Scientist: A helical methionine sits at the heart of this site, with two binder phenylalanines and an arginine gathered around it. The target is a putative quinol monooxygenase from Marinifilaceae.

Its sequence is: MKDQKISIVARILVREGEADTVKAELLKLADLSKSDKGCINYDLHQDKENSNLFFVYENWKNPDALQKHVESTHFTEYMKATELATEEFVVNKMIHIA

The starting 92-residue minibinder is: MDEEIAEYLKKMREAIEKLYEAGEISESQYESFLRAVRDLREAIGDPELFRFHLRFLLTLIKVFVDSDKFPLFLIGKLRRLIRRYIRRRRRQ

The two are predicted to dock like this:
Amino acid sequence: MKDQKISIVARILVREGEADTVKAELLKLADLSKSDKGCINYDLHQDKENSNLFFVYENWKNPDALQKHVESTHFTEYMKATELATEEFVVNKMIHIA
Amino acid sequence: MDEEIAEYLKKMREAIEKLYEAGEISESQYESFLRAVRDLREAIGDPELFRFHLRFLLTLIKVFVDSDKFPLFLIGKLRRLIRRYIRRRRRQ
């Protein structure tokens, strides 16, 4: 099985007028996600020029840890709470090169 | 409508099975994908629940499958079908 570290940047674009609502949900998600088994880091950012744009830089010990995170109650509750407010969700999977 | 959705869900399940057979996803991931497709099929009569499970399936794909390995047009077709379905149900 692959025990490789997984590096991700998630890009979340929010519907106009919904930034404060989604930010609150992302802060809750980030706080809980930092305690997920195998979470190395979970760093939430908001774009300085577009308040509707958020990025999460995440590293996970292995694919199983990430799978459990995606299947967690706090993740699925985040998805339900932000479904109508989220316009784009993009996952960039990354290889560490330097 | 329901039959058309069911046909796309069958194609979805077949695509997932091929990913597993090719070693592109683990057995644990394969089980999660299959569960997600079953949840979609069971939600056909509930458009809001169907949209949630479709979003969850897409999330699994984005996280665990390389973008060139999954026929993403199946997701797009399902989304369009459910939007049409919701519109008709709301008028009735």
């Amino acid at each position: 099985m692959k025990d490789q570290k997984i590096s991700i940047v998630a890009r979340i674009l929010v519907r106009e007028g919904e930034a404060d609502t989604v930010k609150a949900e992302l802060l809750k998600l980030a706080d809980l996600s930092k305690s997920d088994k195998g979470c190395i880091n979970y760093d939430l950012h908001q774009d300085k020029e577009n308040s509707n744009l958020f990025f999460v830089y995440e590293n996970w010990k292995n694919p199983d840890a990430l799978q459990k995170h995606v299947e967690s109650t706090h993740f699925t509750e985040y998805m339900k709470a932000t479904e109508l407010a989220t316009e784009e969700f993009v996952v960039n999977k990354m290889i560490h090169i330097a | 409508m329901d039959e058309e959705i069911a046909e796309y869900l069958k194609k979805m399940r077949e695509a997932i099975e091929k990913l597993y057979e090719a070693g592109e996803i683990s057995e644990s991931q394969y089980e999660s994908f299959l569960r997600a497709v079953r949840d979609l099929r069971e939600a056909i009569g509930d458009p809001e629940l169907f949209r949630f499970h479709l979003r969850f399936l897409l999330t699994l794909i984005k996280v665990f499958v390389d973008s060139d390995k999954f026929p993403l047009f199946l997701i797009g077709k399902l989304r369009r079908l459910i939007r049409r379905y919701i519109r008709r149900r709301r008028r009735q």

Colleague: All the structures and binding effects we discuss are computed, not measured in a laboratory.

Scientist: In the binder's third helix, F64 rests against target L66 and Q67. What does F64→Y do?

Colleague: Predicted affinity decreases sharply, and the candidate has no reliable placement on the target. The added hydroxyl may be hard to accommodate there. F64 stays.

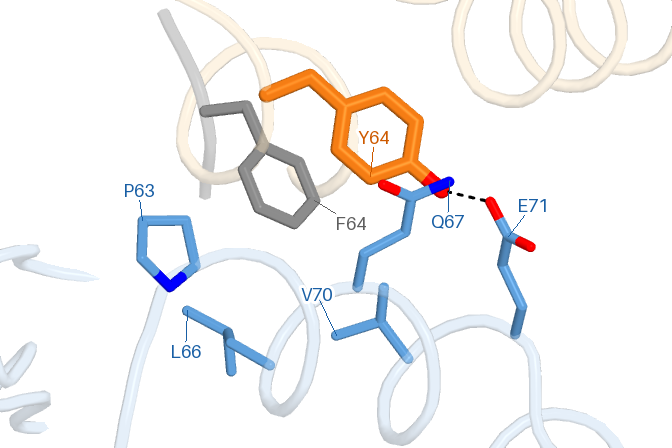
F64→Y, with the old side chain gray, the new one orange, and target P63, L66, Q67, V70 and E71 blue. Only one of the repeated predictions is pictured each time, with dashes for its possible hydrogen bonds; a bond that most other predictions lack is treated as absent in the text.

Scientist: Binder Q29, in the second helix, only grazes target P63 and Q67. What about Q29→A?

Colleague: It is predicted to diminish binding greatly. The binding geometry becomes uncertain, and such light contacts don't explain so large a loss.

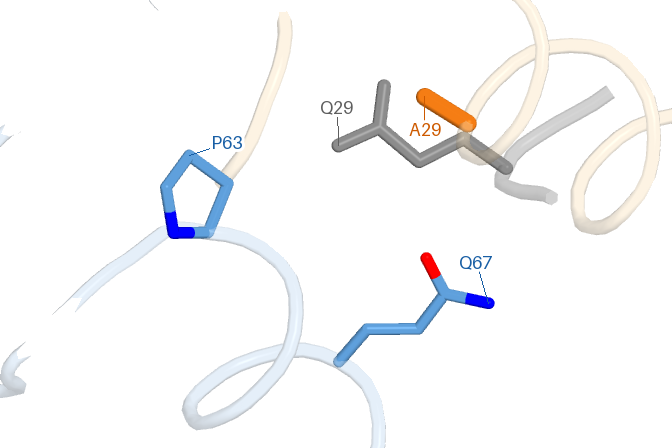
Q29→A beside target P63 and Q67.

Scientist: And F56→L? That third-helix ring lies against target V70, T76 and the central methionine, M79.

Colleague: Predicted affinity decreases. Leucine keeps only the contact with T76, probably because it cannot span the patch as a ring does.

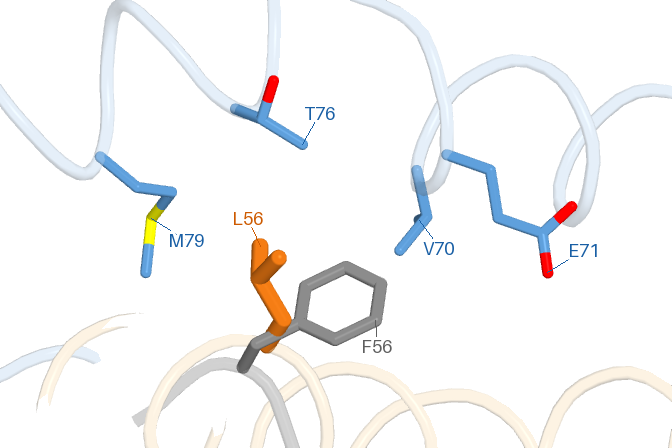
F56→L with target V70, E71, T76 and M79.

Scientist: Further along that helix, K62 hydrogen-bonds to the backbone of target F89, touches target V91, and bonds through its own backbone to target K93. How does K62→R fare?

Colleague: This mutation is predicted to diminish binding. Only the bond to K93 survives. The charge is unchanged, so lysine's fit against the target strand seems to matter.

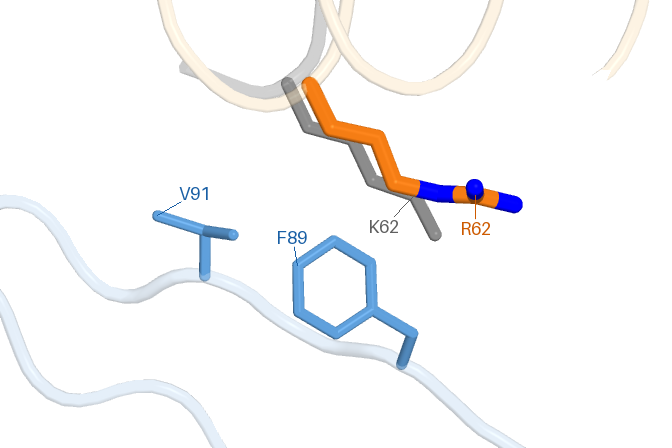
K62→R near target F89 and V91.

Scientist: Back at binder Q29, with its light touch on target P63 and Q67, what about Q29→Y?

Colleague: Predicted affinity decreases steeply, with no dependable model of the complex. Both a smaller and a bulkier residue lose, so glutamine may supply something its contacts don't reveal.

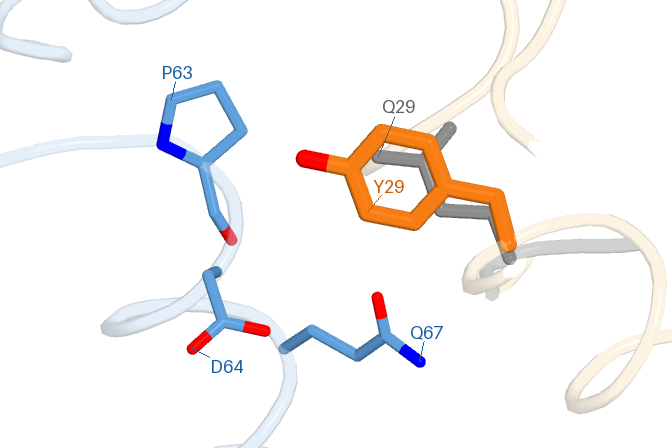
Q29→Y with target P63, D64 and Q67.

Scientist: Binder F52, in the third helix, leans on target M79 and K80. What happens with F52→M?

Colleague: Predicted affinity decreases. Methionine keeps K80 and gains packing and a backbone hydrogen bond with target E83, which binder R51 now also presses against. It loses M79, though, which may outweigh those gains.

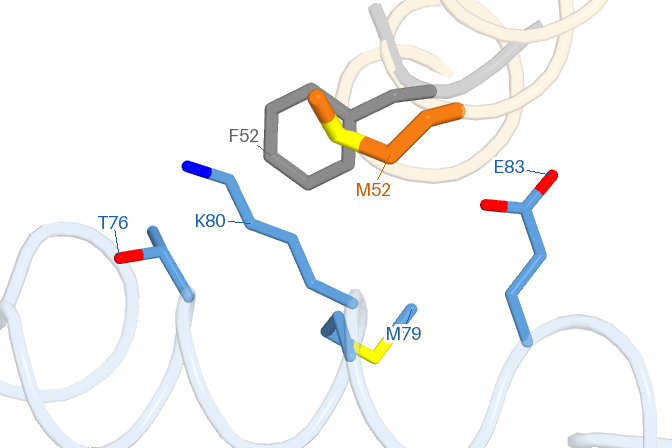
F52→M among target T76, M79, K80 and E83.

Scientist: I86 sits in a binder loop, with no persistent target contact. What does I86→R do?

Colleague: It is predicted to boost binding, and this candidate becomes the running best. The arginine has no persistent partner here either, so contacts don't explain the gain. Longer-range attraction to acidic target residues is one possibility.

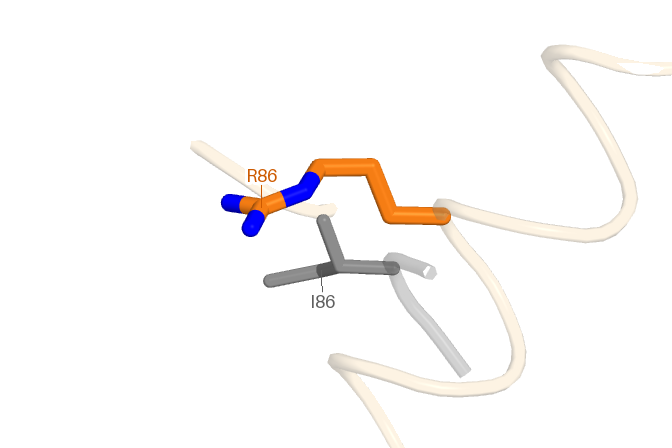
I86→R, with no target residue near enough to draw.

Scientist: S67 is another binder loop residue without a regular partner on the target. And S67→D?

Colleague: Against the new running best, predicted affinity decreases. Aspartate also makes no lasting contact, leaving the cause unclear. S67 stays.

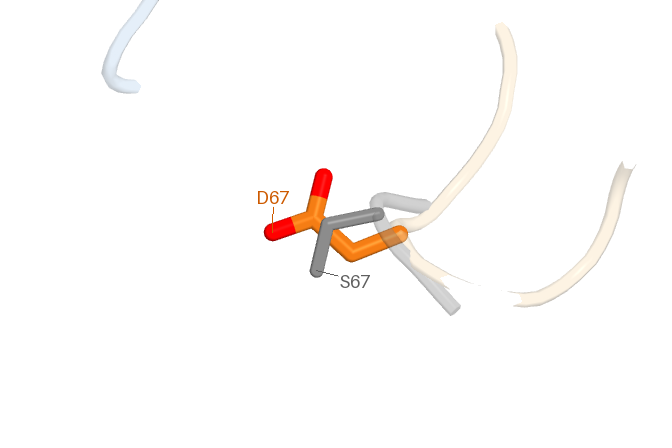
S67→D, with no target residue in drawing range.

Scientist: What if binder F52, lying on target M79 and K80, gains a hydroxyl through F52→Y?

Colleague: That is predicted to diminish binding. Tyrosine touches the same residues, so perhaps its hydroxyl gives up water without finding a partner in return.

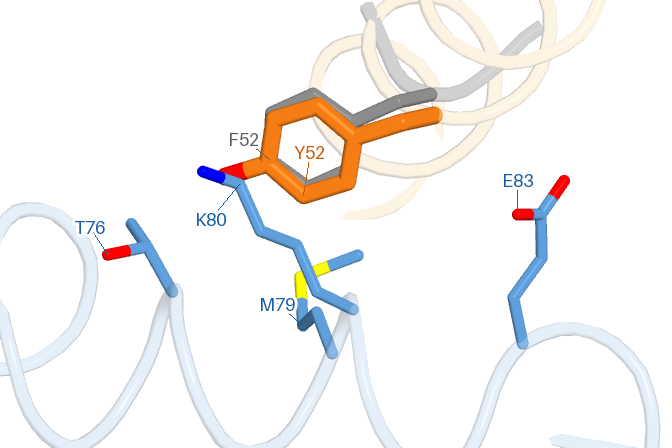
F52→Y with target T76, M79, K80 and E83.

Scientist: Binder K62 engages target F89, V91 and K93. How about K62→V?

Colleague: There is a large decrease in predicted affinity. Valine retains V91 and K93 but, like arginine, lacks the hydrogen bond to F89. That loss probably matters, and valine's low helix propensity may add to it.

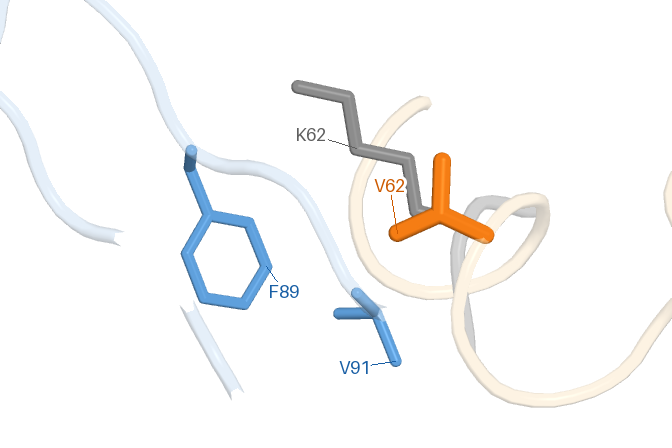
K62→V beside target F89 and V91.

Scientist: In the running best, F56 touches target V70, E71, T76 and M79. What does F56→N do?

Colleague: Predicted affinity decreases greatly. Asparagine merely brushes T76 and M79, and binder R55 loses its hydrogen bond to the M79 backbone, although binder V63 picks up target V91. A small polar residue likely leaves the patch poorly covered.

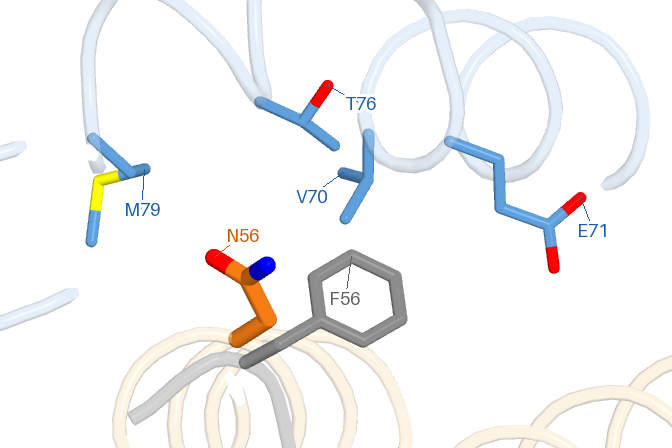
F56→N among target V70, E71, T76 and M79.

Scientist: And F56→T, replacing the same ring on the same patch?

Colleague: It too is predicted to diminish binding severely. Threonine only skims target V70 and T76. Binder L60 and F64 gain contacts with target V70 and P63 respectively, but the R55 bond goes again, as does the salt bridge from binder R35 to target E71. The ring apparently helps seat its neighbours.

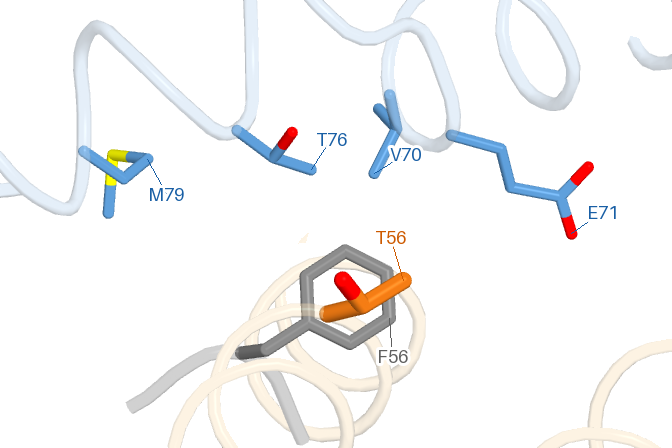
F56→T with target V70, E71, T76 and M79.

Scientist: Take that second-helix R35, paired with target E71. What comes of R35→E?

Colleague: Predicted affinity decreases sharply. Glutamate finds no stable contact, and added packing between binder R51 and target E83 doesn't compensate. The reversal probably turns attraction into repulsion, and R35 stays.

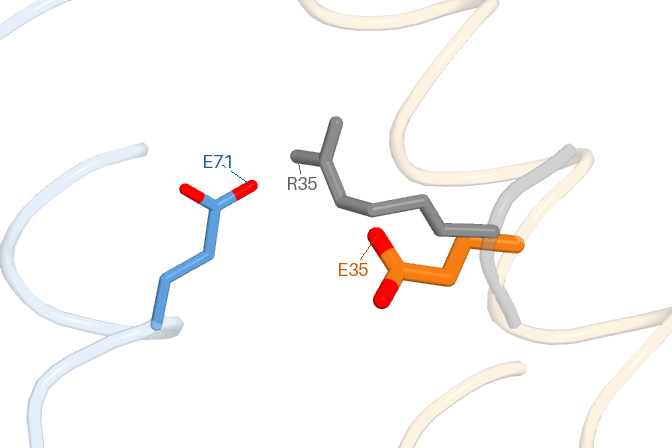
R35→E near target E71.

Scientist: How does F56→Y fare, where the binder's phenylalanine covers target V70, E71, T76 and M79?

Colleague: Predicted affinity increases, making I86→R + F56→Y the running best. Tyrosine lies against target F75, T76 and M79 and hydrogen-bonds to the V70 backbone. It likely preserves aromatic packing while adding a polar anchor. Elsewhere, binder R51, F52 and V63 gain interactions with target E83, T76 and K93 respectively, while binder S32 loses its bond to target Q67 and binder F64 leaves target L66.

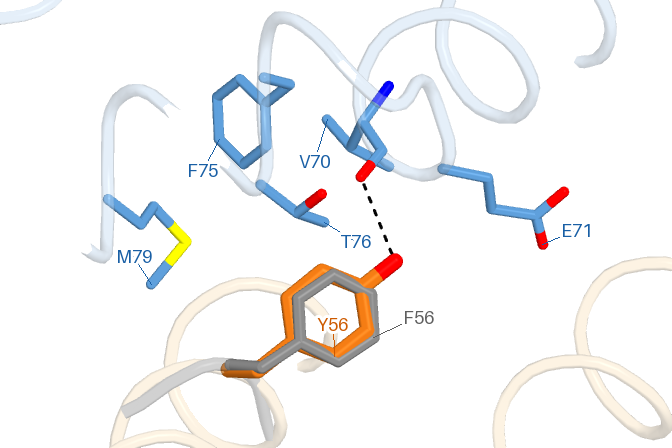
F56→Y among target V70, E71, F75, T76 and M79.

Scientist: Binder F52 now touches target T76, M79 and K80. What does F52→Y do in this setting?

Colleague: Again it is predicted to diminish binding. Y52 lacks the T76 contact, and binder Y56 loses M79, suggesting that this hydroxyl disturbs how both rings sit.

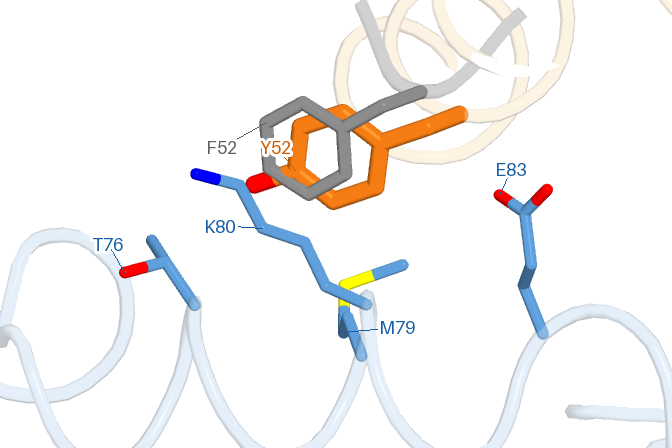
F52→Y beside target T76, M79, K80 and E83.

Scientist: E48, in the binder's third helix, has no consistent target contact. What about E48→R?

Colleague: Predicted affinity decreases. Arginine just reaches target E83 and L84, while binder R51 and R55 lose packing against E83 and binder F52 loses target T76. Another arginine may crowd those already there.

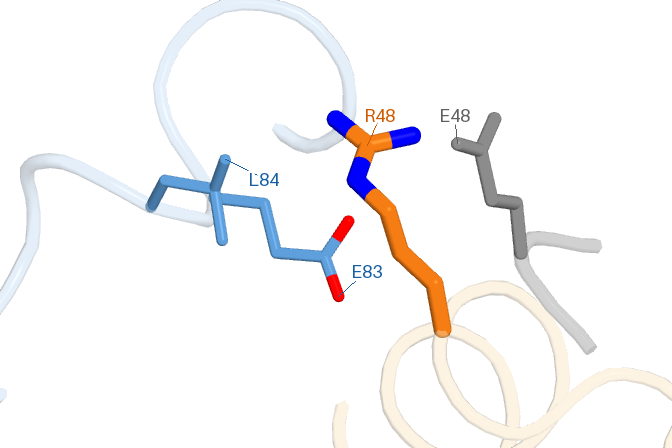
E48→R near target E83 and L84.

Scientist: L58, on the same helix, also lacks a lasting target contact. And L58→K?

Colleague: This candidate is predicted to diminish binding greatly. Lysine gains no partner, binder R51 loses its salt bridge and packing with target E83, and binder F52 loses target T76, though binder F64 regains target L66. Leucine may support the binder's own fold, positioning the helix.

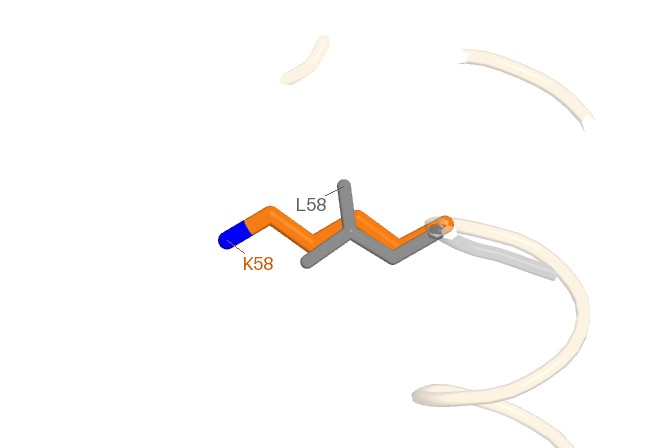
L58→K, with no target residue close enough to show.

Scientist: Which design comes out best overall?

Colleague: The one carrying F56→Y + I86→R, whose predicted affinity increases greatly over the start.

Its sequence is: MDEEIAEYLKKMREAIEKLYEAGEISESQYESFLRAVRDLREAIGDPELFRFHLRYLLTLIKVFVDSDKFPLFLIGKLRRLIRRYRRRRRRQ

Its interface is modelled with confidence. Here binder R86 forms a salt bridge with target E87 and a hydrogen bond to the backbone of target T86. Neither is steady when that mutation first appears, so they are only a tentative explanation for its benefit. Binder R89 lies near target R15, a possible repulsion.

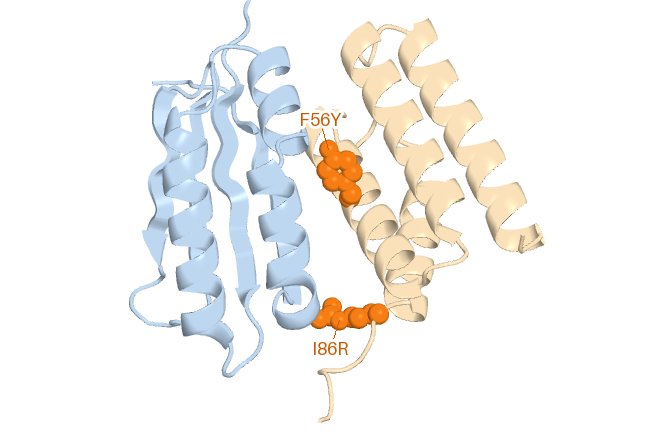
The final complex, with the target pale blue, the binder pale orange and the mutated side chains as orange spheres.

Scientist: So what does this target want from a binder?

Colleague: The predictions favor aromatic rings around target M79: phenylalanine at binder position 52, and tyrosine at 56, where it can bond to the backbone of target V70. Around them, they favor binder R35 paired with target E71, K62 bonded to the backbone of target F89, and arginine at binder position 86. Binder R51 and R55 also contact target E83, though neither is varied. They favor keeping binder F64, along with Q29, E48, L58 and S67, which make little or no target contact. What they disfavor in the binder is a smaller side chain at 56, a hydroxyl on the rings at 52 or 64, a negative charge at 35 or 67, and a positive one at 48 or 58.